Scientist: The target is a DUF3450 domain-containing protein from Odoribacteraceae, possibly just one domain of it. The site is mostly helical, with acidic side chains surrounding aromatic and other hydrophobic ones.

Target sequence: MRNLIYWIVLGFTWSFSACQDVTVGYLVVDETAGYAKDTMYIVTNTENELQRLENILATFYSNNISLKKELEEKEATLQETKEQKYEELDERLTPIWDAMEEEDADFDALMDQQMAIEEEIDEKYDPILAEIETNIAELKEQQENLAKDMGIESPEILKTQIEEYQMKVDYKLAWVSSKIEGVQGTEPVLYSVVRVKTEKEENIAKFMENVEVLGAGMVCVKYDSEIAGGTYTITLKIENEGRSRILEDVFTIVAKEVPAEEPIPMPEE

Starting binder, a nanobody numbered sequentially along its chain: QLQLVESGGGLVQAGGSMRLSCAASRNIYRLRLGWHRQAPGKQRELVAKIGYVRAKYADSVKGRFTISRDNTKNTVYLQMNSLKVEDTAVYYCAATNMRSREEYWGQGTQVTVSS

In silico complex, binder last:
Amino acid sequence: MRNLIYWIVLGFTWSFSACQDVTVGYLVVDETAGYAKDTMYIVTNTENELQRLENILATFYSNNISLKKELEEKEATLQETKEQKYEELDERLTPIWDAMEEEDADFDALMDQQMAIEEEIDEKYDPILAEIETNIAELKEQQENLAKDMGIESPEILKTQIEEYQMKVDYKLAWVSSKIEGVQGTEPVLYSVVRVKTEKEENIAKFMENVEVLGAGMVCVKYDSEIAGGTYTITLKIENEGRSRILEDVFTIVAKEVPAEEPIPMPEE
Amino acid sequence: QLQLVESGGGLVQAGGSMRLSCAASRNIYRLRLGWHRQAPGKQRELVAKIGYVRAKYADSVKGRFTISRDNTKNTVYLQMNSLKVEDTAVYYCAATNMRSREEYWGQGTQVTVSS
């Protein structure tokens, strides 16, 4: 709503001056402008963090290998059973669908046949699928309880984190914040870091070499920068042609140094 | 009423790849899904279709394009690899209700392959 009102007002209120087409630039920074999440946690060696997470999961599975195997077998059986159902549906329904495309098709009779086939196949597979899904849910609950007893994060959360860190390692992905909120203005709107507060002043130079702010205020830290561990609170300058504003201490980066670890092999059996 | 919305189109160089997505406003489980395309001055042609799991492709795209569906996200995809200038067209997502033969079409997304 605010954006619609803005576009209407700005676009058309000054078209009458010299030949009715005067554009006035603006920069509006709300008093509460900032980030929904104003702190970003990064690690300074992404491969070390990936290995640390993999080691936690491997240790969990080494202590729970029979449960890991049983869950993997049930998940594979579920997938295979779903594929069998879908293949049967496609095999039996393809002739029906082909017949429905003919000019003189008896659609009502063909639809009755299709529905009978679907019901037959649903009755064959759905009870089997439901039982497998229930067994999987019970095994996953057991895994979560065992992880709790070991004082580690959920195995499902760990897997998600490992996938995310694997992507960072594979593509050398920078750490990127959300967009800044409460800033609107005539493009281009430029963002720059004008001050950094941190525990040790000597760390500021290296931090600044590895941080930039993209359009829409997205704060980026380079992949595996040499930034020392610590807390870095940044002040942004926001500017466009003829206007600027300062947002003091608007965003914080917490950098963690992660030591290397020896790989723990994932158990196979 | 089922609505289909395509996304992912645009400009790409020959030899490149692109992935089209089609989001449905309702559950797609009982739908046959497909992609069609229409080049300027030509008739709309089938590119790929998928039943519950089995896919079929036009000869001109076999081995380069892959159709897939994700019933949990109510979405159908077209992965296009090794793109050629002749793949330039408006690509349409289509759905056929398996139980009523009603056909639903998206508005289309432009794919332009430059040399």

Colleague: All the structures and binding effects here are computed, and none is measured.

Scientist: The first design changes the binder's R to Q at position 30, Y to D at 52 and R to L at 99. Both arginines pair with target E118, while Y52 lies against target Y86, L89 and W97. What happens?

Colleague: It ranks far worse than the start, with no reliable pose. Losing an aromatic ring and positive charge at an acidic site could both hurt, but the effects can't be separated.

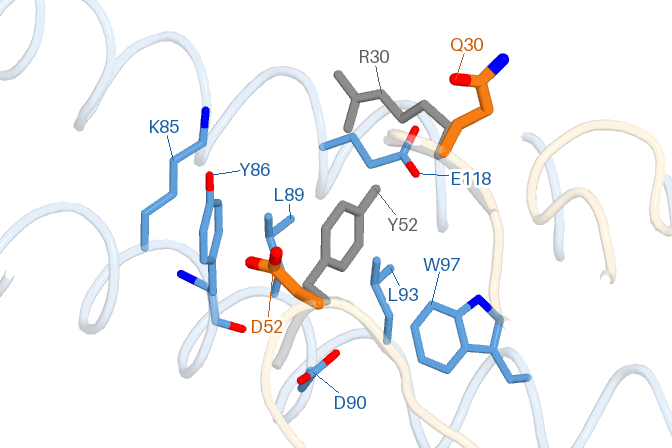
Changes at binder 52 and 30 overlaid on the earlier pose near target Y86, W97 and E118, with old side chains gray, new ones orange and target residues blue. Dashes in these pictures mark polar contacts in a single prediction; a bond that most other predictions lack is treated as absent in the text.

Scientist: What about R to Y at position 32 with M to L at 98? Both old residues touch target W97, and R32 forms a salt bridge with target E101.

Colleague: Predicted binding is reduced from the start, and the binder's placement is uncertain. Removing the charge that pairs with E101 may contribute.

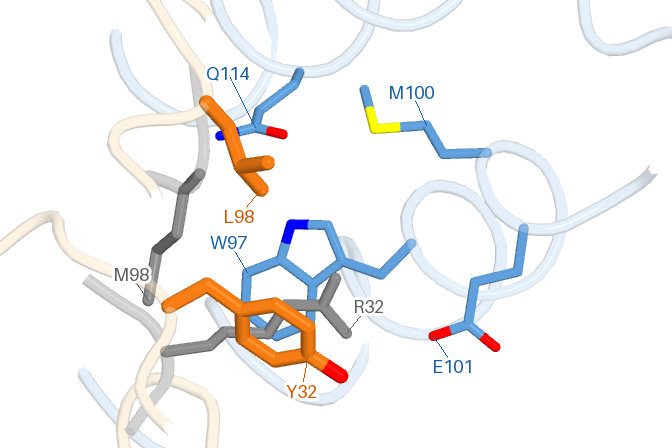
Changes at binder 32 and 98, with target W97, E101 and Q114.

Scientist: And R to T at position 54 with A to G at 55? R54 pairs with target E87 and touches D90 and E91, while A55 has no lasting contact.

Colleague: This ranks better and becomes the running best. T54 keeps the backbone hydrogen bond to target D90 and adds a side-chain bond. A short hydroxyl suits that carboxylate, though glycine might also help the CDR2 loop settle.

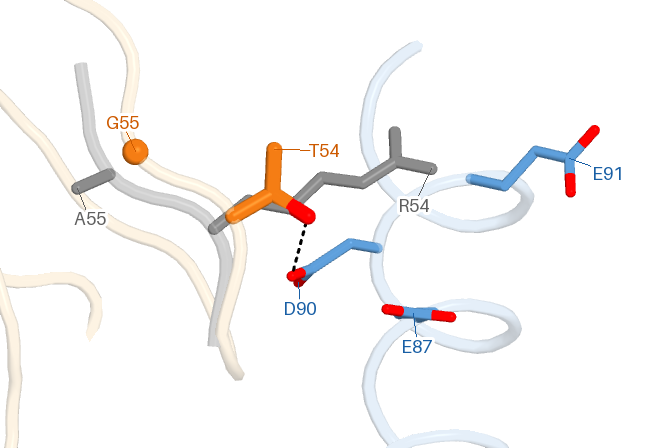
Changes at binder 54 and 55, with target E87, D90 and E91.

Scientist: Building on that, take R to N at position 32 and M to H at 98, both resting against target W97.

Colleague: Predicted binding is essentially unchanged, so neither is kept. Both new residues still touch W97. The salt bridge to target E101 goes, but binder K49 gains one with target D98, perhaps compensating.

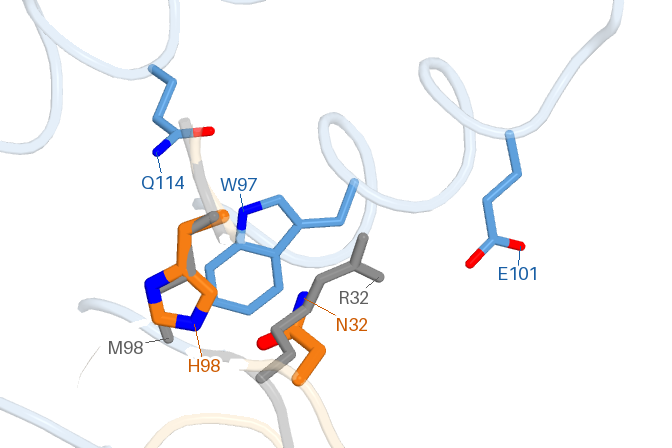
Binder N32 and H98, with target W97, E101 and Q114.

Scientist: What of Y to T at position 52? The tyrosine sits among target Y86, L89 and W97, hydrogen-bonding to E118 and, through its backbone, to D90.

Colleague: The design is far less likely to bind than the running best, by the model, and finds no dependable pose. Threonine is probably too small to span that hydrophobic patch.

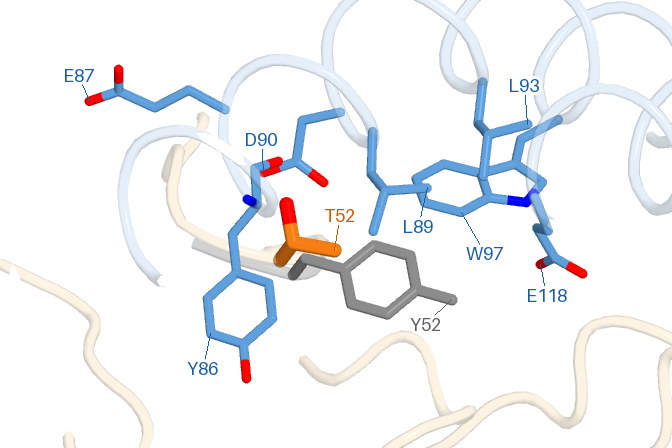
Binder T52 overlaid on the earlier pose, near target Y86, L89 and W97.

Scientist: And Y to L at position 52, facing the same patch?

Colleague: It ranks far worse, again without a convincing pose. Hydrophobicity alone seems insufficient, since branched leucine lacks a ring's flat face.

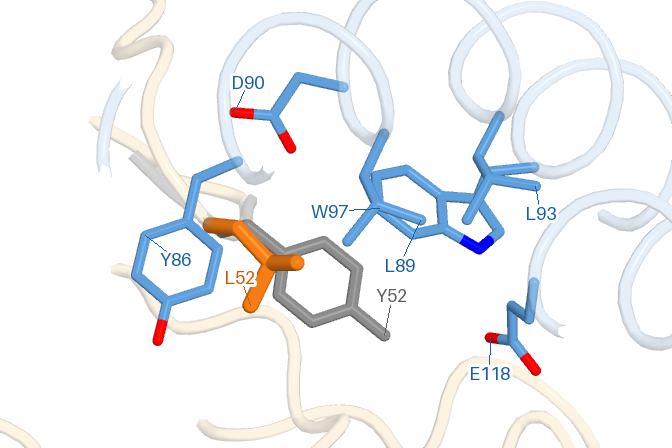
Binder L52 overlaid on the earlier pose, near target Y86, L89 and W97.

Scientist: How about Y to F at position 52, with R to G at 101, where the arginine leans on target F107?

Colleague: The pair underperforms in silico. F52 preserves the ring packing but cannot hydrogen-bond to target E118, and G101 loses touch with F107. Either loss could be responsible.

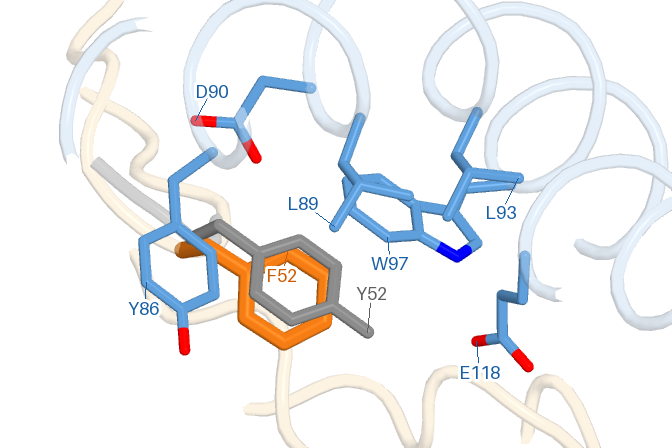
Binder F52, with target Y86, W97 and E118.

Scientist: Then Y to M at position 52, against those same hydrophobic neighbors?

Colleague: Predicted binding is reduced. Methionine still reaches target Y86, L89 and W97, but its backbone bond to D90 is gone. A flexible chain may fill the space without steadying the loop.

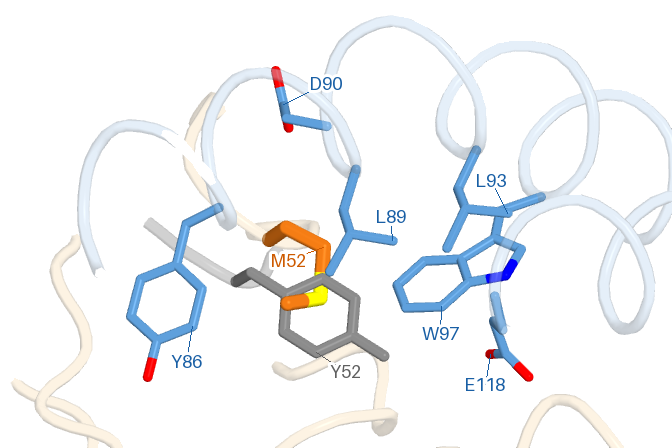
Binder M52, with target Y86, L89, D90 and W97.

Scientist: And Y to W at position 52, in that same space?

Colleague: It is predicted to be very harmful, and no trustworthy pose emerges. The larger ring system may not fit. The running best keeps tyrosine.

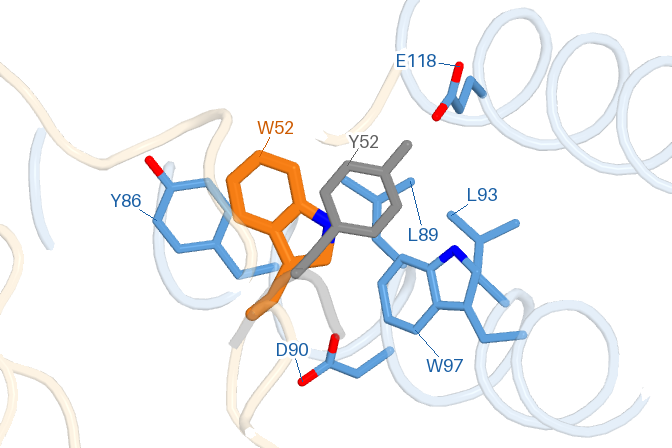
Binder W52, with target Y86, L89, L93 and W97.

Scientist: In CDR3, consider R to Y at position 99. The arginine touches target M111 and pairs with E118.

Colleague: Predicted binding is improved, making this the running best. Y99 lies against target M111, Q114 and E118 and hydrogen-bonds to E118, while binder R30 and Y52 give up their bonds to that glutamate. Binder K49 also pairs with target D98. Broader packing with a polar tip plausibly outweighs the lost charge.

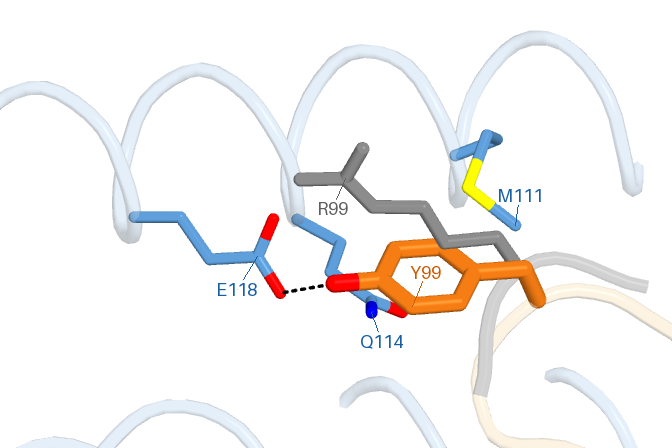
Binder Y99, with target M111, Q114 and E118.

Scientist: What about V to F at position 53? Valine nestles against target Y86 and E87, its backbone bonded to D90.

Colleague: That ranks worse than the running best. The ring additionally reaches target E83, but binder K49 loses its salt bridge and Y52 its packing against D90. The bulk may nudge the loop out of place.

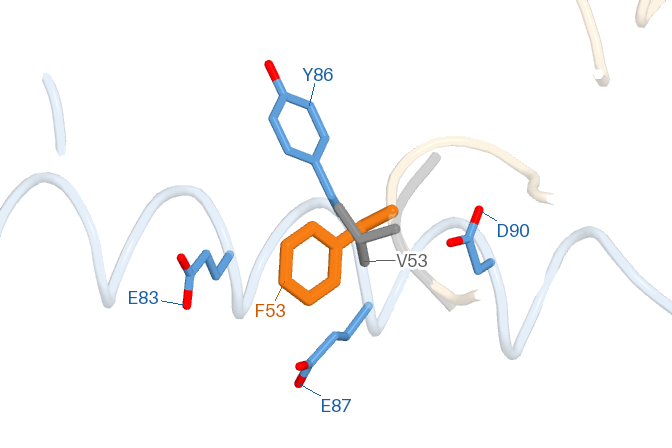
Binder F53, with target E83, Y86, E87 and D90.

Scientist: And G to R at position 51, where glycine only grazes target D90 and W97?

Colleague: Predicted binding is sharply reduced. Arginine meets W97, but the binder shifts, and its Y52 and T54 stop packing against D90. There seems to be little room here, even for a complementary charge.

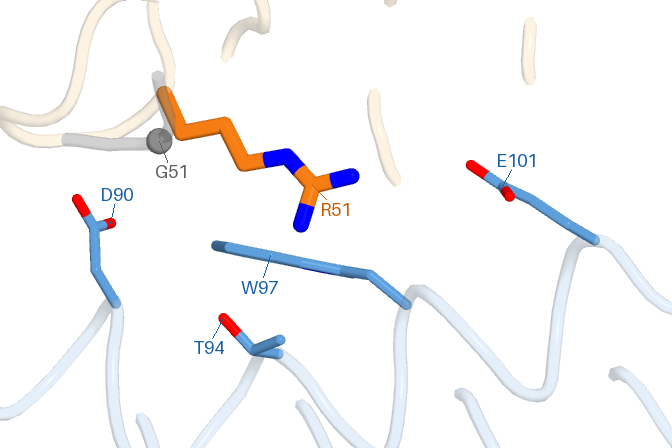
Binder R51, with target D90, T94 and W97.

Scientist: Next come T to R at position 54 and Y to R at 99. The old residues hydrogen-bond to target D90 and E118, respectively.

Colleague: The ranking is about level, so the running best stays. R54 forms salt bridges with target E87 and E91, and R99 with E118, possibly offsetting the losses. This design differs from the start only by G55, which cautions against crediting T54 for the earlier gain or treating Y99 as essential.

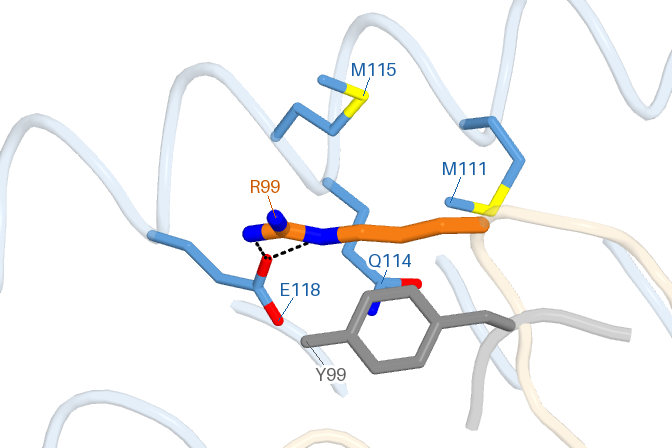
Binder R99, with target M111, M115 and E118.

Scientist: What of Y to H at position 29, Y to K at 52 and M to Y at 98? Y29 brushes target Y86, Y52 fills the hydrophobic patch, and M98 contacts target W97 and Q114.

Colleague: It underperforms badly in silico, with no credible pose. Lysine in the hydrophobic patch is the likeliest cause, though it isn't tested alone.

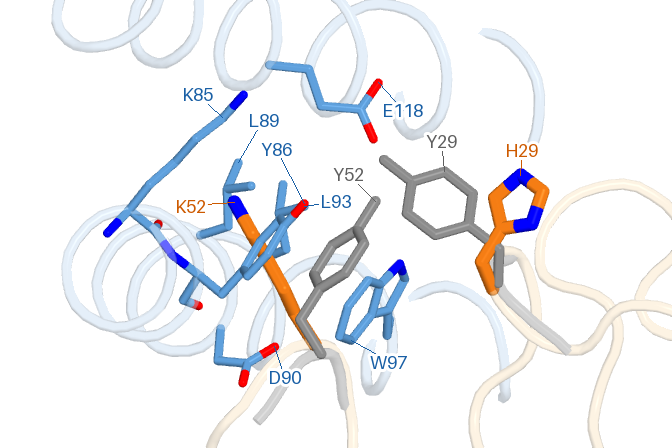
Binder K52 and H29 overlaid on the earlier pose, near target K85, Y86 and W97.

Scientist: And T to S at position 54, where threonine bonds to target D90?

Colleague: That is predicted to be harmless, though it isn't carried forward. Serine makes the same contacts, suggesting that threonine's methyl group matters little.

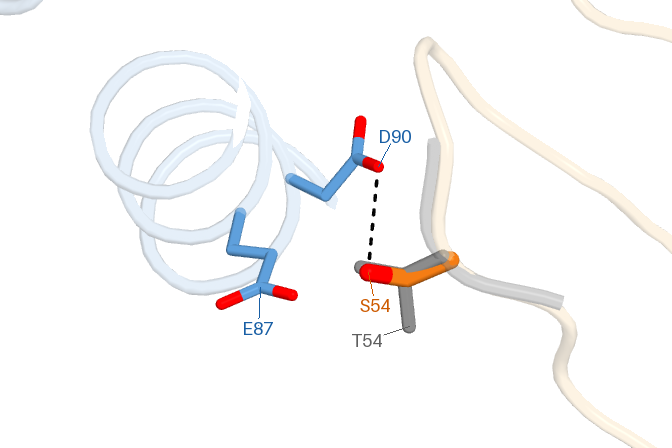
Binder S54, with target E87 and D90.

Scientist: Now take Y to D at position 29, T to K at 96 and M to R at 98. Y29 skims target Y86, T96 has no stable partner, and M98 rests on target W97 with a backbone bond to Q114.

Colleague: This outperforms the running best in silico and replaces it. K96 forms a salt bridge with target E101, R98 keeps methionine's contacts, and D29 makes no persistent contact. Extra positive charge in CDR3 probably suits the acidic surface, but no single change can take the credit.

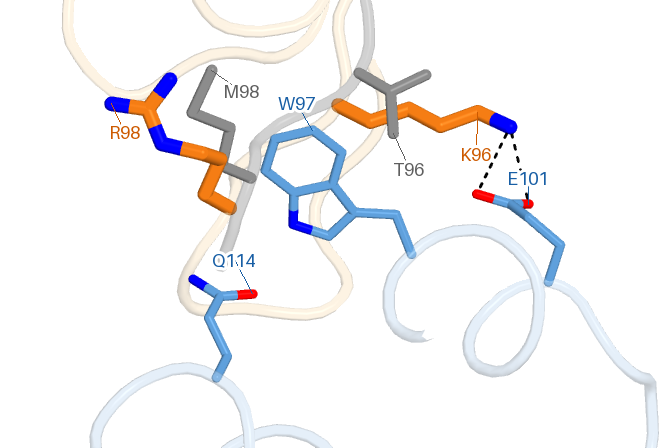
Binder K96 and R98, with target W97, E101 and Q114.

Scientist: How about Y to H at position 52 with R to S at 98? Both old side chains lie against target W97.

Colleague: Predicted binding is about unchanged, and neither is adopted. H52 keeps the ring packing and adds a hydrogen bond to target D90. S98 leaves W97, touching target M100 and bonding to Q114. A flat, polar ring can apparently stand in for tyrosine, at least in this pairing.

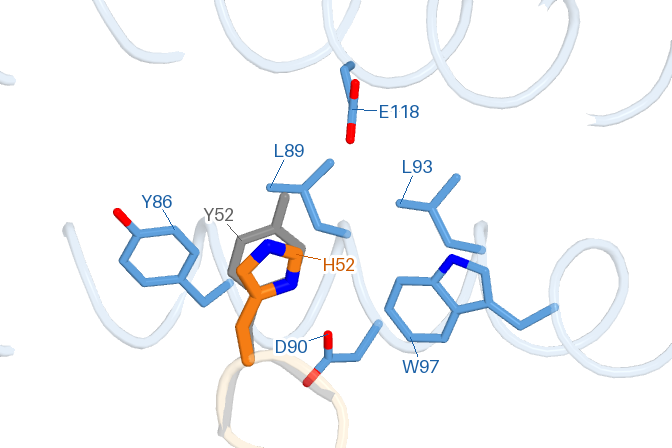
Binder H52, with target Y86, L89, D90 and W97.

Scientist: Which design is best overall?

Colleague: The one carrying D29, T54, G55, K96, R98 and Y99. It ranks far better than the start, and its predicted interface is moderately confident.

Its sequence: QLQLVESGGGLVQAGGSMRLSCAASRNIDRLRLGWHRQAPGKQRELVAKIGYVTGKYADSVKGRFTISRDNTKNTVYLQMNSLKVEDTAVYYCAAKNRYSREEYWGQGTQVTVSS

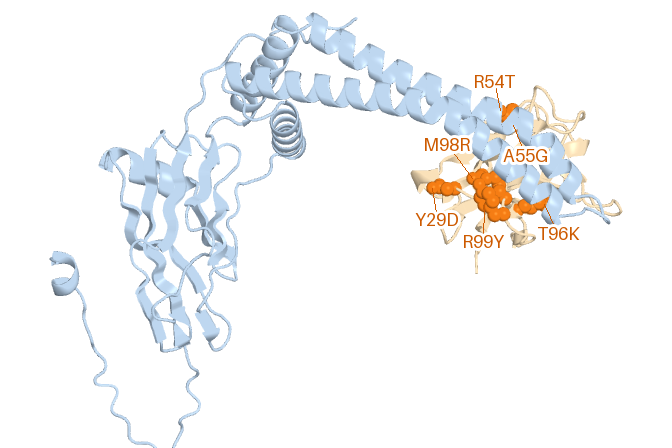
The final complex, with the target pale blue, the binder pale orange and side chains that differ from the start as orange spheres.

Scientist: So what does this target want from a binder?

Colleague: The predictions favor a CDR2 that fits closely around target D90, bonding to it through the backbone at binder positions 52 to 54. Position 52 prefers a tyrosine-like ring against target Y86, L89 and W97, with glycine at 51 and compact valine at 53. Position 54 accepts a small hydroxyl side chain or, alongside R99, arginine.

Around that core, they favor positive charges, with binder R32 and K96 facing target E101 and binder K49 facing target D98. Binder Y99 covers target M111 and E118, binder R101 rests on target F107, and position 98 tolerates several side chains. They disfavor bulk at 51 or 53, non-aromatic or oversized residues at 52, and probably the removal of arginines without replacement contacts.